Scientist: Our target is a transposase IS4-like domain-containing protein from Eubacteriales: MEPVDRFRIKEPAILIADRGHEAYNDIAQIEQKRRNYLIRAKEKRGILSGLKLPDTPEFDVVFSYFLYKHLTNRIRREPQRYRWIPSKVHFDYIRNTSDSSHPISFRVVGFAVKEGLYKAVIANLPPDRFSVRFTTNAGESRHLFRT

The starting design is a 64-residue minibinder: MRSYRVHAVRVDPGISEEDRREVLRKALREVLGIEDPDLLELYLLAIRQIIEEYGPVFIIAARE

The predicted pose of the binder on its target:
């Protein structure tokens, strides 16, 4: 049961969660219910593992893939559009025996702590519907963190 | 599936932005255990933009 559902909230709501919710199944379930989330990203072995984040002090990027469990010739022709999830990883929207794929899109907003080390959140508020802009005390728009 | 503690924070539109940030800062620290001030500010900035778009209702879940 998703935490937002327990409170019977009628207004727009967002799930704000720690790294325990950082999994494709959680993200897909929240999106299936047309809800929004801000989930702290794992630094290792999470959704961001193997992804190329910008090498900038602060970043705000969108990743979009088709998740799959079984490799097909279509996937072999366009591997950059797909991302594999092992059969042992629970995912409600692809049966373990299926050749189907499931679209996933997520935004990663964060900052570098040092080379190769970052702190980030994963969200589903795309820029065209909701612009994330880091604002200064003086009302100027700028990045939240310094190098 | 992990067991979660859930805490709902409702932020009324009539309070000042300073009071809103303090309510949210407290909830983020107490419920999610966020101690890093830079990460805290990242959450607060993202939440502020959501409030501008959708209005003020928030749910904070804690991992256990």
């Amino acid at each position: 049961m998703e935490p937002v559902d327990r409170f019977r909230i009628k207004e727009p709501a967002i799930l704000i969660a720690d790294r325990g919710h950082e999994a494709y199944n959680d993200i897909a379930q929240i999106e299936q219910k047309r809800r929004n989330y801000l989930i702290r990203a794992k630094e290792k072995r999470g959704i961001l593992s193997g992804l190329k984040l910008p090498d900038t002090p602060e970043f705000d990027v969108v990743f979009s893939y088709f998740l799959y469990k079984h490799l097909t010739n279509r996937i072999r022709r366009e591997p950059q559009r797909y991302r594999w999830i092992p059969s042992k990883v629970h995912f409600d929207y692809i049966r373990n025996t299926s050749d189907s794929s499931h679209p996933i899109s997520f935004r990663v907003v964060g900052f570098a702590v040092k080379e190769g080390l970052y702190k980030a959140v994963i969200a589903n508020l795309p820029p065209d519907r909701f612009s994330v802009r880091f604002t200064t005390n003086a009302g100027e728009s700028r990045h939240l963190f310094r190098t | 599936m992990r067991s979660y503690r859930v805490h709902a924070v409702r932020v009324d539109p009539g309070i000042s932005e300073e009071d809103r940030r303090e309510v949210l800062r407290k909830a983020l620290r107490e419920v999610l255990g966020i101690e890093d001030p830079d990460l805290l500010e990242l959450y607060l900035l993202a939440i502020r933009q959501i409030i501008e778009e959708y209005g003020p209702v928030f749910i904070i879940a804690a991992r256990e």

How does it sit?

Colleague: All structures and binding effects here are computed, and nothing has been measured. The binder's second strand pairs with the target strand at I14 and I16. Its second helix lies across a hydrophobic patch including target L38, V109 and V121, and binder D36 forms a salt bridge with target K119.

Scientist: This design is our reference, then. What does L42Y do? That helix leucine packs against target V109, V121, F134 and L144.

Colleague: It is disfavored by the calculation. No reliable pose emerges, so I can only suspect that tyrosine is too bulky or polar there.

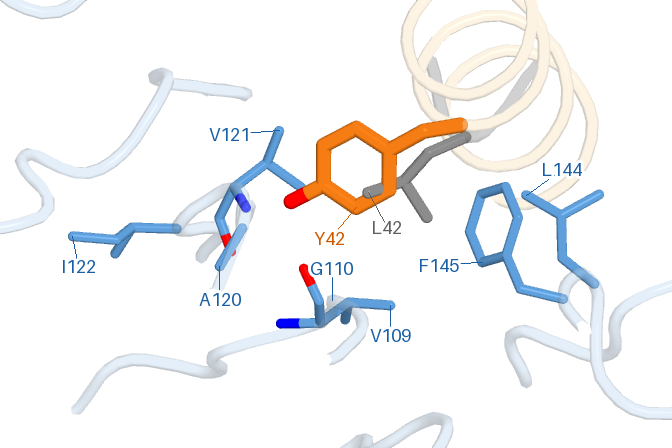
L42Y overlaid on the reference pose near target V109, V121 and L144, with the old side chain gray, the new orange and target residues blue. Here and below, any dashes link polar atoms that lie close in one sampled model; the text counts only contacts that most of the models share.

Scientist: How about L28Y, A46I and R63L together? They replace residues that graze target I16, pack on L38, and contact D18 and G20, respectively.

Colleague: The modelled interaction gets weaker. The mutant's placement is uncertain, and no single change can be blamed.

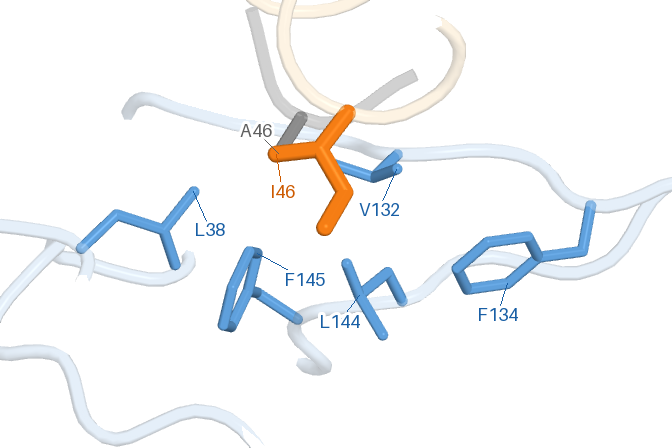
A46I near target L38, V132 and F134.

Scientist: And Y43F? This helix tyrosine packs on target I16, L38 and V121 and hydrogen-bonds to the backbone of A17 and R40.

Colleague: The calculation is about indifferent, so tyrosine stays. Phenylalanine loses the hydrogen bonds but keeps the packing and lies against R40, suggesting the ring matters more than the hydroxyl.

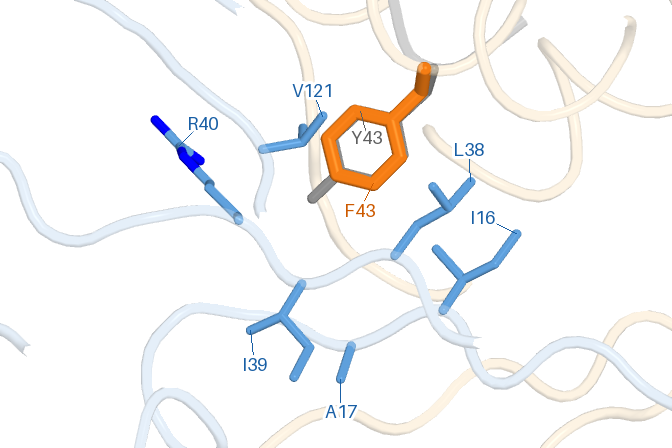
Y43F among target I16, A17, L38 and R40.

Scientist: What about A62G, in the second strand, where alanine only brushes target D18?

Colleague: The calculation disfavors it and gives no dependable pose. So slight a contact hardly explains that; glycine's flexibility may destabilize the strand.

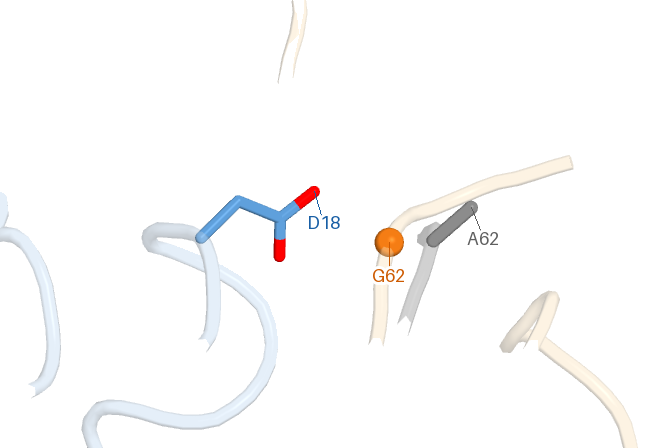
A62G beside target D18.

Scientist: In the first strand, H7 just grazes target F7. How does H7Y fare?

Colleague: The modelled interaction is much the same, and the reference stands. The pose shifts and tyrosine reaches target M1, E2 and P3, while binder V6 leaves P3 and F7, perhaps an even trade.

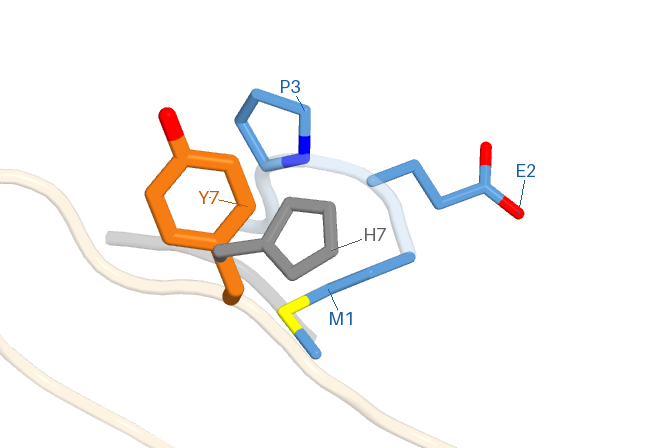
H7Y near target M1, E2 and P3.

Scientist: Take Y4F, F58Y and R63K. Y4 rests on target H21, F58 on I14, and R63 on D18 and G20.

Colleague: The calculation has no real preference, so none is kept. F4 adds target P3, K63 retains D18, and Y58 packs on I9 and E11 while pairing with the backbone of P12 and I14. These conservative changes may simply balance out.

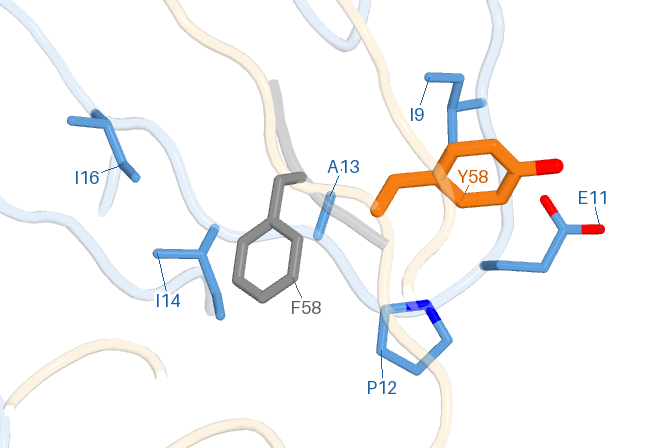
F58Y near target I9, E11, P12 and I14.

Scientist: What happens with L45H? The helix leucine packs on target F134 and L144.

Colleague: This mutant is favored by the calculation and becomes the reference. Histidine only skims target V109, while binder V57 gains target A13 and binder L32 loses I16. Those contacts don't explain the gain.

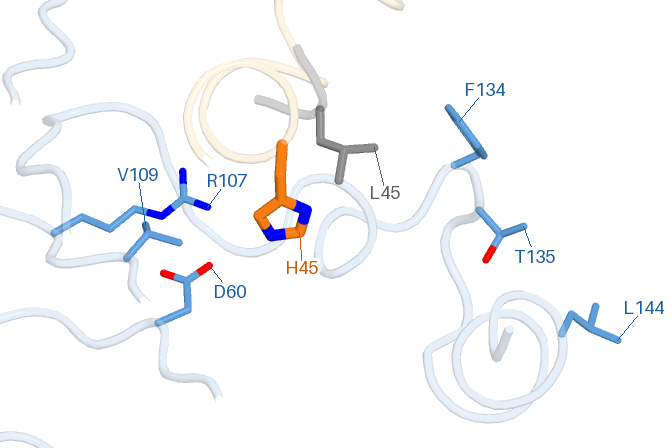
L45H near target D60, V109, F134 and L144.

Scientist: And I59H? That strand isoleucine packs on target L15 and pairs with the backbone of I14 and I16.

Colleague: The modelled interaction gets stronger, and H59 is carried forward. In a shifted pose, it packs on target E11 and A13 and still pairs with I14, while binder L32 regains I16. A polar ring may suit the edge near E11.

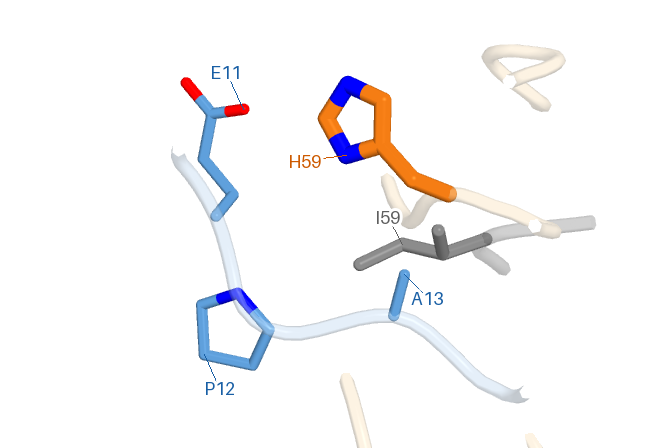
I59H near target E11, P12 and A13, with the old binder overlaid on the new pose.

Scientist: Now A61I, R63L and E64R. A61 pairs with the backbone of target I14 and I16, R63 now rests on H21, and E64 has no lasting contact.

Colleague: The calculation favors the set, which joins the reference. I61 keeps the pairing and covers target A13 and L15. L63 packs on L15, A17 and H21 and pairs with I16 and D18, while R64 only brushes D18 and H21. Longer pairing with hydrophobic cover probably helps, though the credit can't be divided.

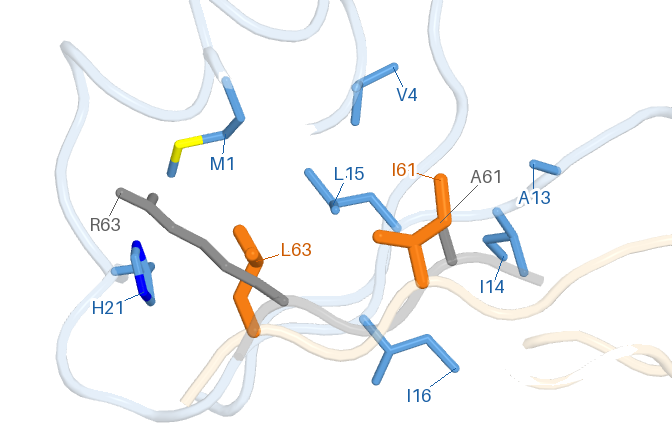
A61I and R63L along target A13, L15, I16 and H21.

Scientist: What if L63E replaces that leucine lying on target L15, A17 and H21?

Colleague: The modelled interaction weakens. Glutamate keeps L15 and the backbone bond to I16, but loses A17, H21 and the bond to D18. A negative charge probably fits poorly on this largely nonpolar surface near an aspartate.

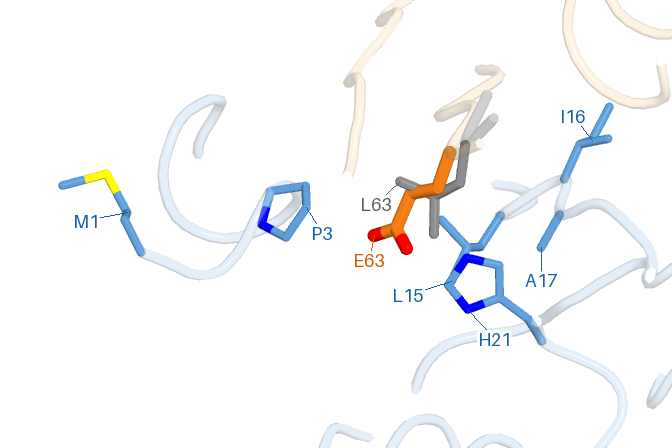
L63E near target L15, A17 and H21.

Scientist: Consider L39F and L42I along with L63E. L39 touches target R40; L42 now nestles among V109, G110, F111, A120, V121 and F145; L63 covers L15, A17 and H21.

Colleague: That is strongly disfavored by the calculation. The pose moves: F39 adds target K119 and V121, but I42 keeps only F145 and E63 only H21. Binder H45 also loses a hydrogen bond it has by now formed with target D60. Lost packing at 42 may compound the cost of L63E.

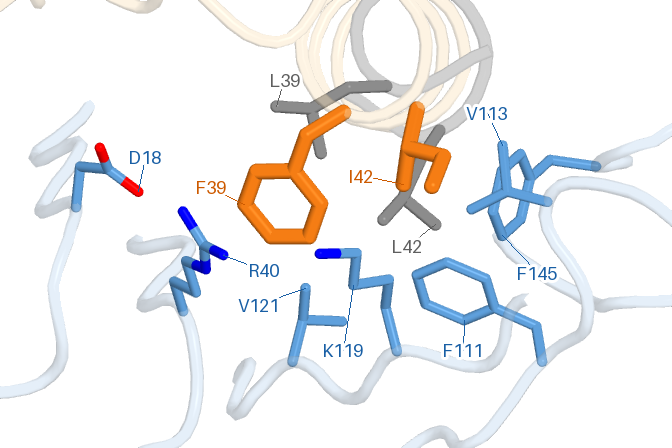
L42I and L39F near target R40, K119, V121 and F145.

Scientist: How about Q49L? The helix glutamine hydrogen-bonds to the backbone of target P126.

Colleague: The modelled interaction gets much weaker. Leucine only grazes target D60, R107 and V109, and binder H45 loses its bond to D60. This spot seems to need a hydrogen-bonding side chain.

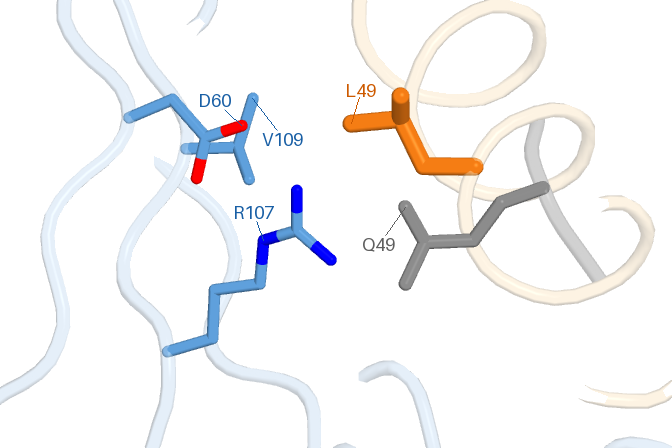
Q49L near target D60, R107 and V109, with the old binder overlaid on the new pose.

Scientist: And I47W, where the helix isoleucine packs on target L38 and L125?

Colleague: The calculation disfavors it heavily. Tryptophan reaches target I14, I16 and L38, but binder A46 loses L38 and its backbone bond to R107. The large ring may push the helix out of place.

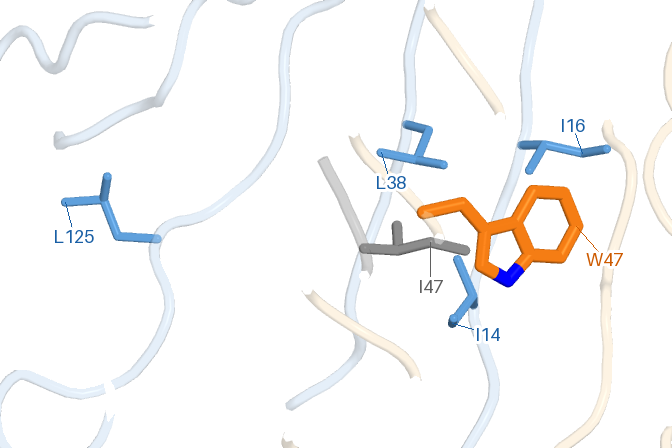
I47W among target I14, I16, L38 and L125.

Scientist: One helical turn along, I50 touches target I14. What does I50M do?

Colleague: It strengthens the modelled interaction, giving a new reference. Methionine keeps I14, adds target N36, L38 and A123, and makes a backbone hydrogen bond to N36, though binder I47 leaves L38. A longer, unbranched chain probably fills this hollow better.

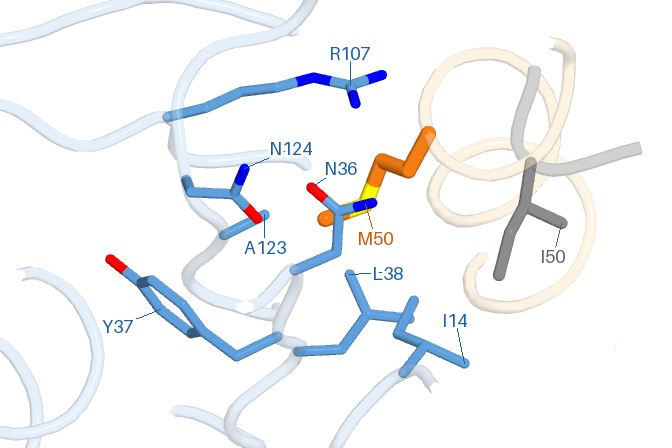
M50 from the I50M change among target I14, N36, L38 and A123.

Scientist: What of H45F, I61F and L63N? H45 bonds to target D60 and packs on F145. I61 and L63 pair with the target strand and between them cover F7, I9, A13, L15, A17 and H21.

Colleague: Together they make the modelled interaction far weaker. The pose shifts, and F45 packs on target V109, L144 and F145 without bonding to D60. F61 touches only I16, and N63 just brushes D18 and H21. Both lose their backbone pairing, a plausible cause, though no change is isolated.

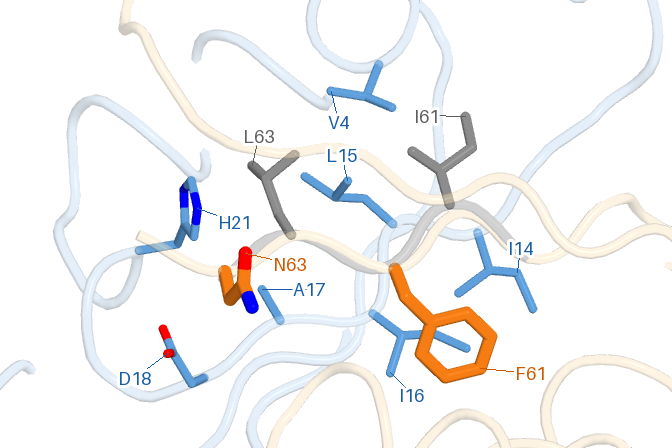
L63N and I61F near target L15, I16, D18 and H21.

Scientist: And H45L, I47W and Q49E? H45 holds target D60 and F145, I47 touches I14, and Q49 now bonds to R107 and packs on P126 and V132.

Colleague: This mutant is sharply disfavored by the calculation. L45 makes no stable contact, and W47 stays on target I14. E49 forms a salt bridge with R107 but sits near the like-charged D60. Repulsion may contribute, though I47W was already very costly alone.

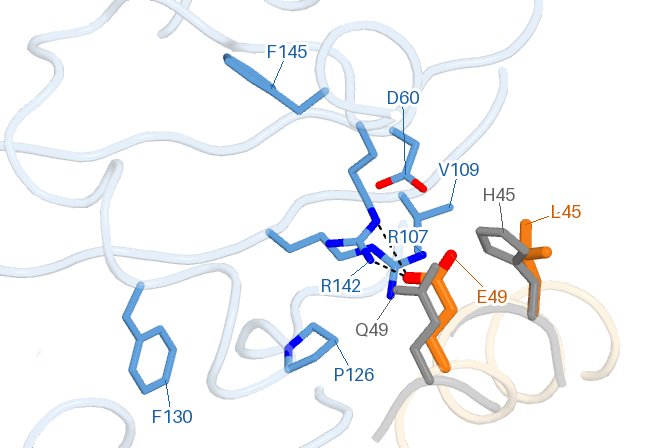
Q49E and H45L near target D60, R107 and F145.

Scientist: Which design comes out best overall?

Colleague: The one carrying L45H, I50M, I59H, A61I, R63L and E64R, with a confidently modelled interface and a far stronger predicted interaction than the start: MRSYRVHAVRVDPGISEEDRREVLRKALREVLGIEDPDLLELYLHAIRQMIEEYGPVFHIIALR

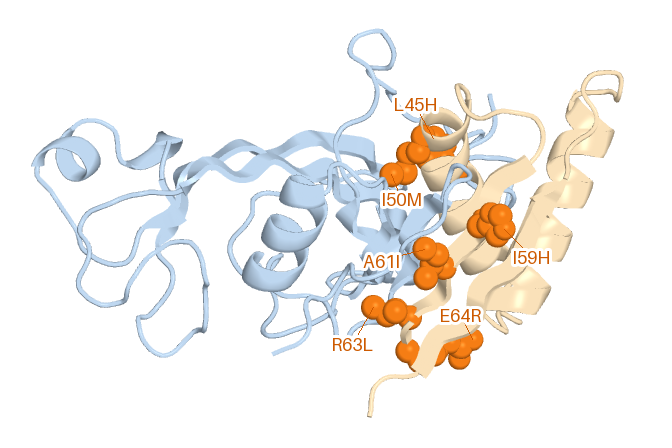
The final complex, with the target pale blue, the binder pale orange and side chains that differ from the start as orange spheres.

Scientist: So what does this target want from a binder?

Colleague: The predictions favor a strand paired along target P12 to D18, with histidine at binder 59 near target E11, and aliphatic side chains at 61 and 63, introduced together, covering target F7 and L15.

On the helix, they favor leucine at 42 against target V109 and F111, an aromatic ring at 43 over I16 and V121, and methionine at 50 reaching L38 and A123. At the polar edge, they favor histidine at 45 and glutamine at 49, which end up hydrogen-bonded to target D60 and R107.

They argue against tyrosine at 42, tryptophan at 47, leucine at 49, glycine at 62 and glutamate at 63. Extra bulk appears useful only where it leaves the strand pairing and the helix's seating intact.